A tyrosine, the only aromatic residue of the site, lies toward one end of a helical surface on the target, UPF0297 protein HMPREF9372_0367. Aliphatic side chains run along this surface, with charged residues at its edges.

Target sequence: MESESGVSSMNSSDETMKFNFPEESMEEEVKAVMLHVYKALEEKGYNPINQIVGYLLSGDPAYIPRHEDARSLIRKLERDEILEELVKFYIRENRGKAE

The starting design was an 80-residue minibinder that met the target with its first two helices.

Starting sequence: SKRALANILEEALEVFKEFRRKLAGDPAKIEFAYTNIMKGAIAVFSAIEGGAEGDPEIVQEILRSLRNLIAYMRREIANQ

Modelled complex:
């Protein structure tokens, strides 16, 4: 059993841990991470689209630099979660409006 | 059509969430399914961006591929 001083906030034991209900949608989380990662890639001189696509295709975190914690942030998400939100956004923008 | 391509890709991704959960002990199958979803998504985006969504042969090939992948994933889920 891990000793944890923050029992009232979360995880007072190793069984069923108390958990704050999610208030942020997966869509908002993916958006925030991807915009941050895109900016970090630009700052490092990469083509951000090429690197993001390389990561999504391979799962190799080396495509994303450690700059501004971009690698750590993108790794908190499953690649399929990222892909799903990108697909949903693309489709919404191309079919939810008169075109 | 864009609607058909979008719908089947969304379905594949939705089924994959359960597939990943149910087959968590089989990373090779998870990677296979994920890779084919990625290939399908690239094909859908390329067709839409390139204007090929009006070519019935290209659209039907993409739909068939994703339908087969969905059927595969559902069968594997059911066998759990």
């Amino acid at each position: 059993m891990e000793s944890e001083s923050g029992v009232s906030s979360m995880n007072s034991s190793d069984e069923t841990m108390k958990f704050n209900f999610p208030e942020e949608s997966m869509e908002e989380e993916v958006k925030a991470v991807m915009l941050h990662v895109y900016k970090a890639l630009e700052e490092k001189g990469y083509n951000p689209i090429n690197q993001i696509v390389g990561y999504l295709l391979s799962g190799d975190p080396a495509y994303i630099p450690r700059h501004e914690d971009a690698r750590s942030l993108i790794r908190k998400l499953e690649r399929d979660e990222i892909l799903e939100e990108l697909v949903k956004f693309y489709i919404r923008e191309n079919r939810g409006k008169a075109e | 059509s864009k609607r058909a391509l979008a719908n089947i890709l969304e379905e594949a991704l939705e089924v994959f969430k359960e597939f990943r959960r149910k087959l968590a002990g089989d990373p090779a199958k998870i990677e296979f399914a994920y890779t084919n979803i990625m290939k399908g998504a690239i094909a859908v985006f390329s067709a839409i961006e390139g204007g090929a969504e009006g070519d019935p042969e290209i659209v039907q090939e993409i739909l068939r591929s994703l339908r087969n992948l969905i059927a595969y994933m559902r069968r594997e889920i059911a066998n759990q």

All structures and changes in binding described here were computed, and none was measured experimentally. Each step mutated the parent, meaning the best design up to that point, and was compared with it. Mutations always refer to the binder.

## Step 1: A6L

A6L gave a predicted loss. In the parent, A6 on helix 1 rested against target I91. With leucine there, the complex could not be modelled with confidence, so no new contacts were available to explain the result. The starting design remained the parent.

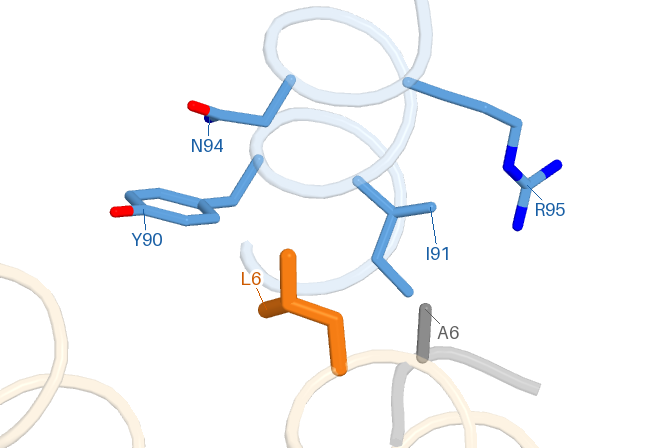
A6L beside target Y90, I91, N94 and R95, with the old side chain in gray, the new one in orange and target residues in blue. Dashes in these pictures mark polar contacts in a single prediction; the text goes by what most predictions agree on, which may be fewer bonds.

## Step 2: A6L/M38A

A6L/M38A brought a large predicted gain and became the parent. L6 reached target Y90 and N94 as well as I91, and binder K2 gained a hydrogen bond to N94. On helix 2, M38 had lain against target L56, L57 and L83, whereas A38 only grazed the last two.

This variant differed from the previous one by M38A alone, so shrinking residue 38 was favorable when L6 was present. The methionine may have held the helices in a position that left no room for leucine.

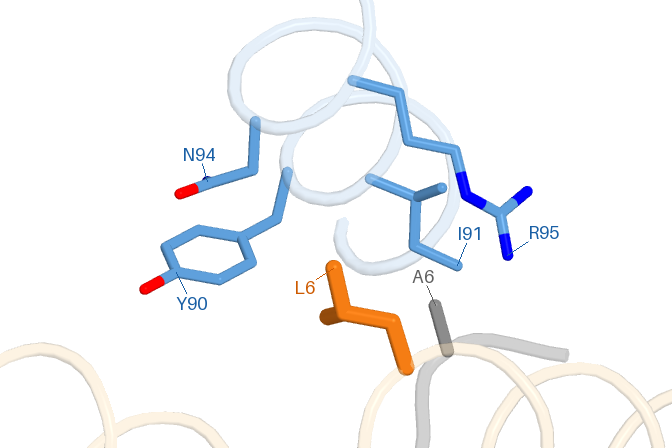
The A6L mutation of the pair, with target Y90, I91, N94 and R95.

## Step 3: I42V

I42V was predicted to be very harmful and was dropped. I42 on helix 2 had touched target L57, and the valine variant had no reliable placement on the target. Valine is just one carbon smaller, which suggests that this hydrophobic contact depended on the full reach of isoleucine.

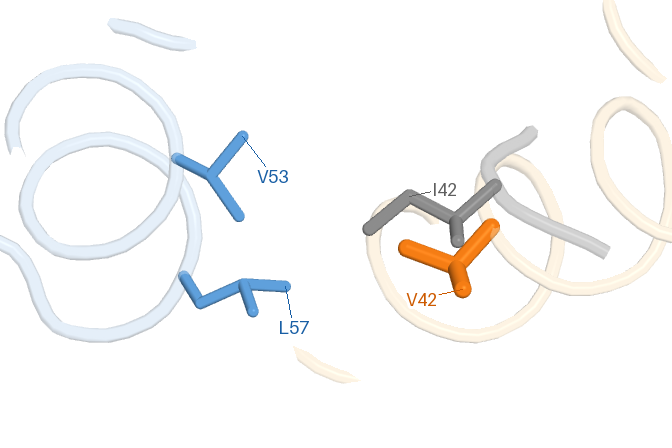
I42V with target V53 and L57.

## Step 4: K17R

K17R left predicted binding about the same. K17 on helix 1 formed a salt bridge with target E84, and arginine kept it while adding some packing against that glutamate. Either positive side chain appeared to serve, and the parent retained lysine.

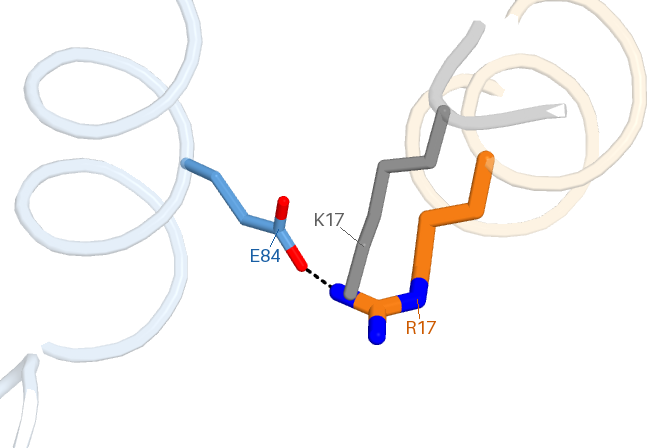
K17R next to target E84.

## Step 5: L9E

A large predicted loss followed L9E, and it was set aside. L9 on helix 1 had sat against target V87, while the mutant yielded no trustworthy complex. A carboxylate is costly to bury, and a valine offers it no polar partner, which probably made the substitution a poor fit.

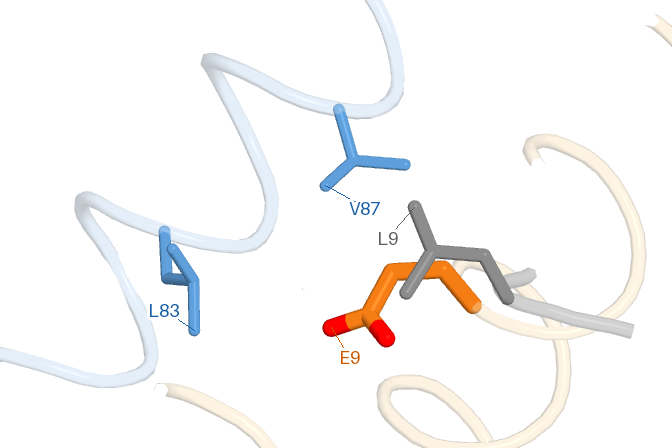
L9E with target L83 and V87.

## Step 6: L9V

L9V also produced a large predicted loss, so L9 stayed. Again the binder could not be placed confidently. Hydrophobic character alone seemed insufficient for the contact with target V87: valine is shorter than leucine and less favorable in a helix, and either property could have mattered.

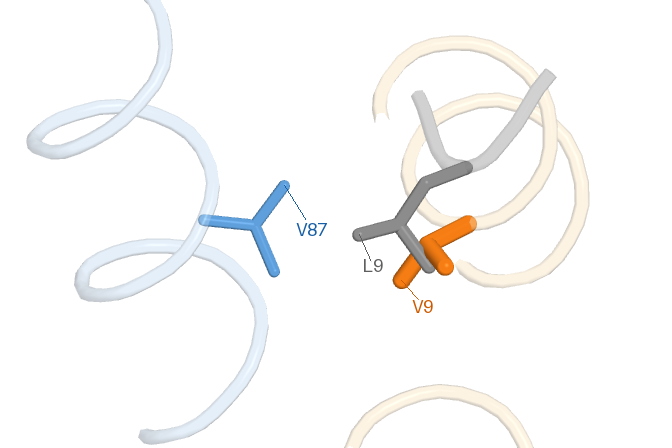
L9V opposite target V87.

## Step 7: L6E

L6E was predicted to be harmful and was not kept. Of the leucine's contacts with target Y90, I91 and N94, glutamate retained only I91, though it added a salt bridge to target R95. Binder K2 also stopped packing against N94. The new charge pair apparently did not repay the lost nonpolar contact.

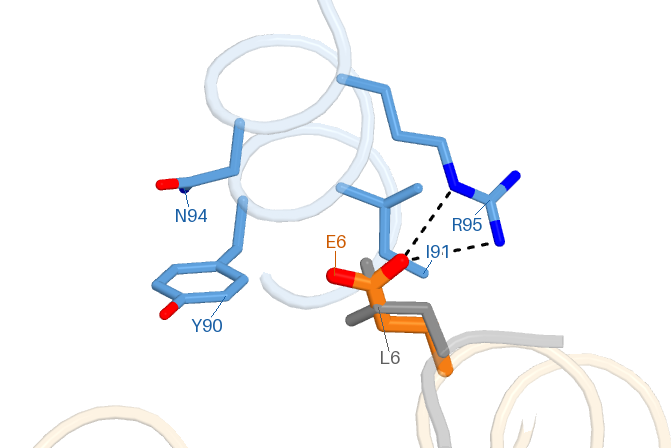
L6E among target Y90, I91, N94 and R95.

## Step 8: L6K

With L6K the predicted loss was large, and the parent was unchanged. No dependable model showed what replaced the leucine's contacts with target Y90, I91 and N94. Lysine would bring a positive charge near target R95, which may be why it fared worse than glutamate.

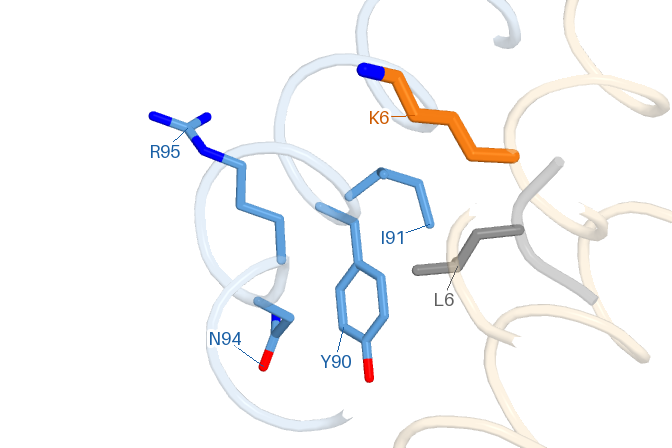
L6K with target Y90, I91, N94 and R95.

## Step 9: K2H/E10Q

K2H/E10Q came out as a large predicted loss and was discarded. In helix 1 of the parent, K2 lay against target N94 and hydrogen-bonded to it, while E10 touched target I91 and formed a salt bridge with R95. The mutant's binding mode was uncertain. Histidine has less reach than lysine and glutamine lacks the charge for a salt bridge, but their effects could not be separated.

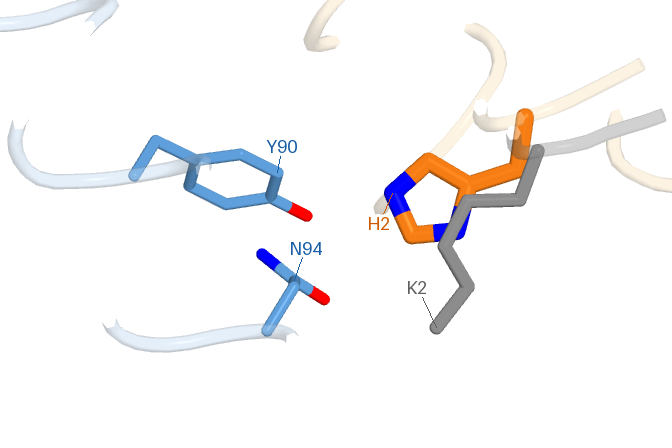
The K2H mutation of the pair, with target Y90 and N94.

## Step 10: R20K

R20K gave a large predicted gain and was carried forward. At this helix 1 position, arginine and lysine both lay against target D80 and formed a salt bridge with it. The contacts therefore did not explain the gain, although the smaller charged group of lysine may have fitted more easily.

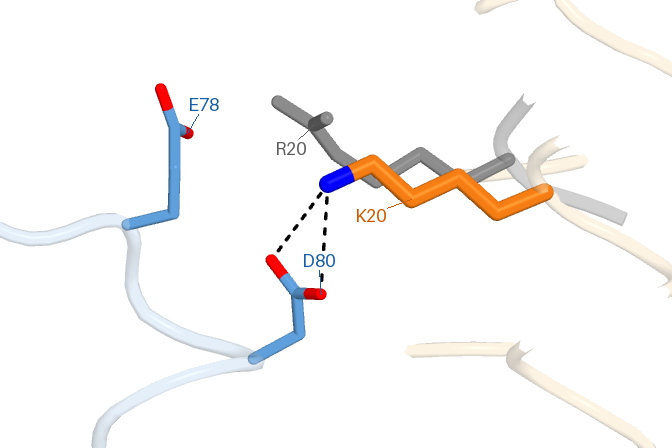
R20K near target E78 and D80.

## Step 11: Y34F/A47F

Y34F/A47F was predicted to be harmful, and neither helix 2 mutation was retained. Y34 had hydrogen-bonded to the backbone of target L56 and nestled among L56, R79, D80 and L83. Phenylalanine, lacking the hydroxyl, lost both interactions with L56 and kept the others. Binder I37 left target L83, while binder K39 met target L57.

Residue 47 made no consistent target contact in either form. The missing hydrogen bond was thus a plausible cause, though an indirect effect of A47F could not be excluded.

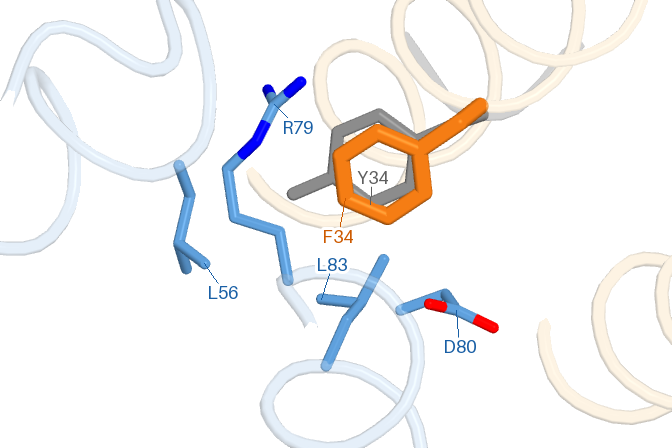
The Y34F mutation of the pair, with target L56, R79, D80 and L83.

## Step 12: L6W/E10A

L6W/E10A led to a large predicted loss and went no further. In this parent, L6 contacted target Y90 and I91, and E10 touched I91 and paired with target R95. The double mutant gave no credible arrangement of the two chains. Tryptophan may have been too bulky, the salt bridge may have been needed, or both.

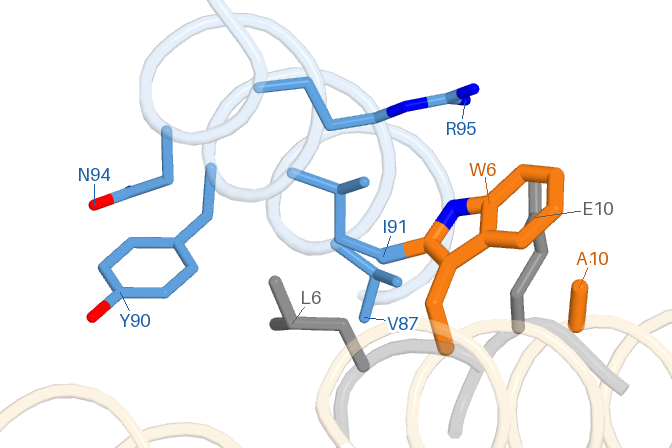
L6W/E10A with target V87, Y90, I91, N94 and R95.

## Step 13: L6S

For L6S the result was a predicted loss, leaving leucine in place. Serine still touched target I91 but no longer reached Y90, and binder K17 lost its packing against target E84. A small polar side chain probably covered too little of this nonpolar patch.

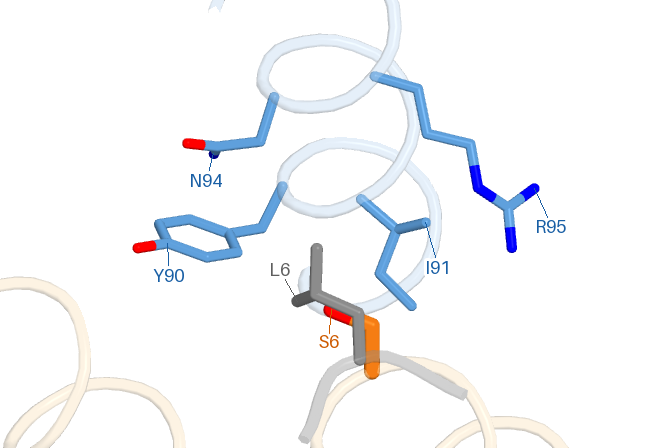
L6S beside target Y90, I91, N94 and R95.

## Step 14: I37F

I37F was predicted to be helpful and joined the parent. I37 on helix 2 had contacted only target L83, whereas the phenyl ring spanned L83 and V87, plausibly filling the hydrophobic middle of the interface more completely.

Contacts along helix 1 changed too. Binder L9 reached target I91, and binder L13 reached target K88. The salt bridge to target E84 passed from binder K17 to K20.

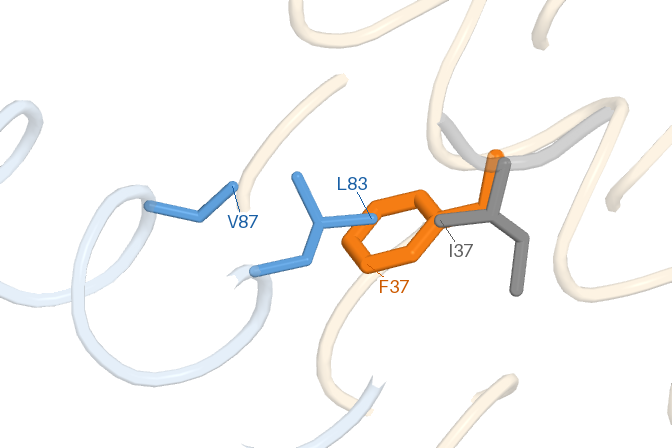
I37F with target L83 and V87.

## Step 15: A38V/F45V

A38V/F45V registered a predicted loss and was not adopted. On helix 2, V38 pressed against target L57 and L83, which alanine had only brushed. V45 kept the phenylalanine's contact with target Y90 but lost V87. Binder F16 and I42 came away from target D80 and L57, respectively, and the bridge to target E84 reverted from K20 to K17. Added bulk at 38 and reduced bulk at 45 could each have disturbed the fit.

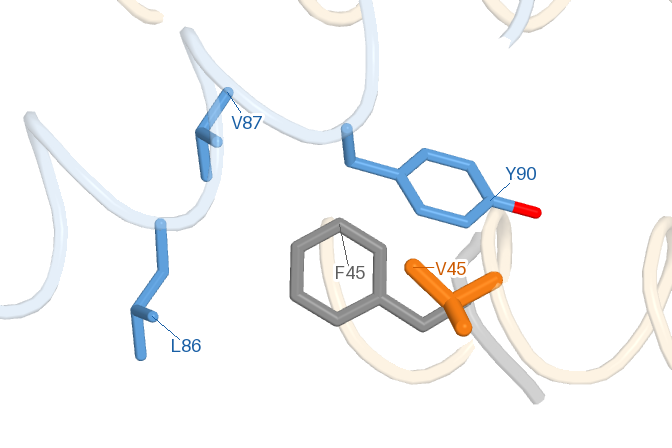
The F45V mutation of the pair, with target L86, V87 and Y90.

## Step 16: Y34E/T35M

Y34E/T35M was predicted to be very harmful, and the parent stood. Glutamate gave up the tyrosine's hydrogen bond to target L56 and its packing with L56, R79 and L83. It formed a salt bridge with R79 and a hydrogen bond to the backbone of target D80, but also put its negative charge close to that aspartate's.

Binder residue 35 only skimmed target L57 before and after. New contacts from binder K17 to target E84 and binder A38 to L83 did not appear to compensate. Position 34 seemed the likelier source of the loss, but it was not tested alone.

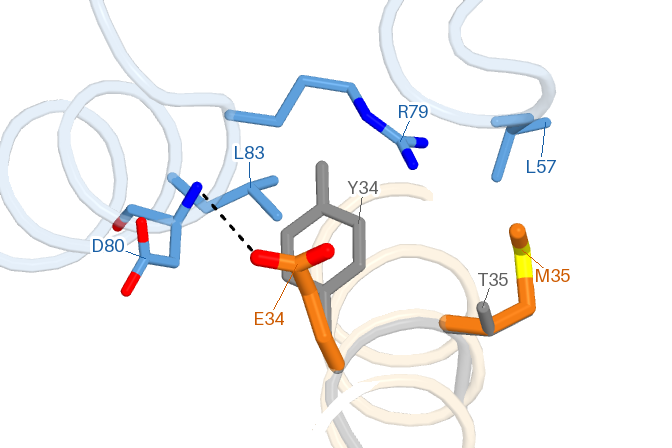
Y34E/T35M with target L57, R79, D80 and L83, the old binder superimposed on the new pose.

## Step 17: L9F

L9F caused a large predicted loss and was rejected. Leucine had contacted target V87 and I91, while phenylalanine kept only V87. Elsewhere, binder K20 lost its bridge to target E84, binder F45 left V87, and binder E49 stopped packing against target Y90. The ring may have pushed its neighbors out of position. Together with L9E and L9V, this suggested a space closely matched to leucine.

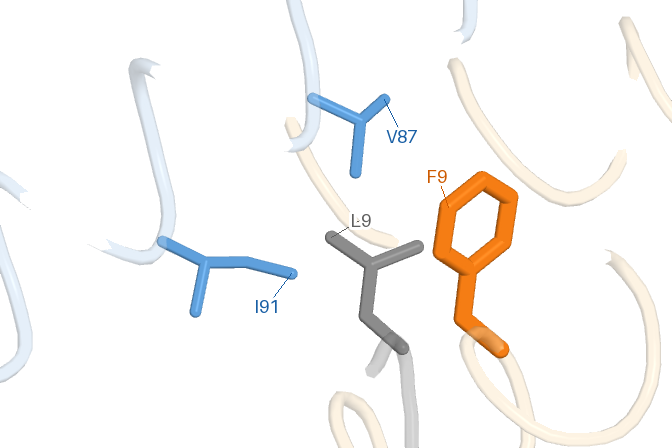
L9F with target V87 and I91.

## Step 18: L6A

L6A, a return to the starting residue, gave a predicted loss and was not kept. Alanine made only glancing contact with target Y90, I91 and N94, all of which leucine had covered. Binder K2 lost its hydrogen bond to N94, binder L9 shifted from I91 to Y90, and binder V44 also met Y90. K17 replaced K20 in the bridge to target E84.

Leucine was therefore favored in this background, which contained A38, although it had been disfavored alongside M38 in step 1.

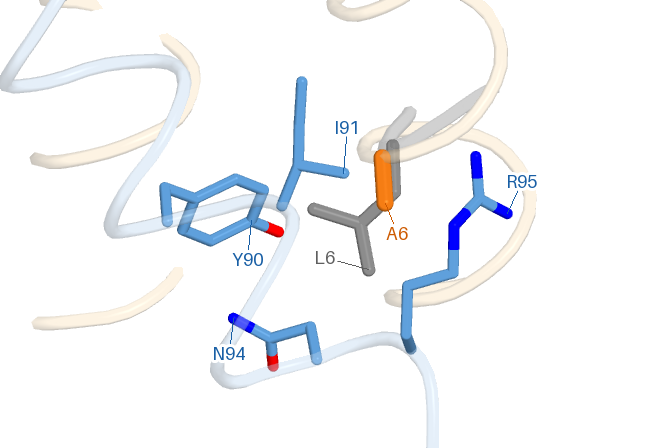
L6A beside target Y90, I91, N94 and R95.

## The resulting design

The best design overall was the step 14 variant, A6L/R20K/I37F/M38A. It showed a large predicted gain over the start, and its interface was modelled with confidence.

Final sequence: SKRALLNILEEALEVFKEFKRKLAGDPAKIEFAYTNFAKGAIAVFSAIEGGAEGDPEIVQEILRSLRNLIAYMRREIANQ

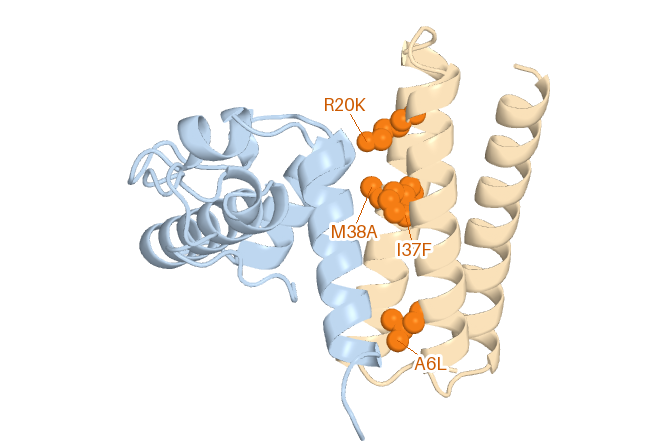
The whole final complex, with the target in pale blue, the binder in pale orange and side chains that differ from the start as orange spheres.

## What the target wants from a binder

The predictions favored closely fitted hydrophobic side chains over target L83, V87, Y90 and I91. On the binder, that meant leucine at 9, phenylalanine at 37, and leucine at 6 combined with alanine at 38. Isoleucine was preferred to valine at 42, facing target V53 and L57. Binder Y34, with its hydrogen bond to the target L56 backbone, and F45 also appeared worth keeping, though both were changed only in pairs. Binder L13, F16, I48 and E49 made further contacts but were never varied.

Around this core, the favored design had complementary polar groups. Lysine was preferred to arginine at binder position 20, facing target D80 and E84, while either suited position 17. Binder E31 paired with target R79, E10 with target R95 and K2 with target N94, although their individual contributions were not isolated.

The predictions disfavored charged side chains at binder positions 6 and 9, even when a salt bridge formed, as well as a smaller or larger hydrophobic residue at 9. They also argued against small residues at 6 once A38 was present, and against combining L6 with the long methionine at 38.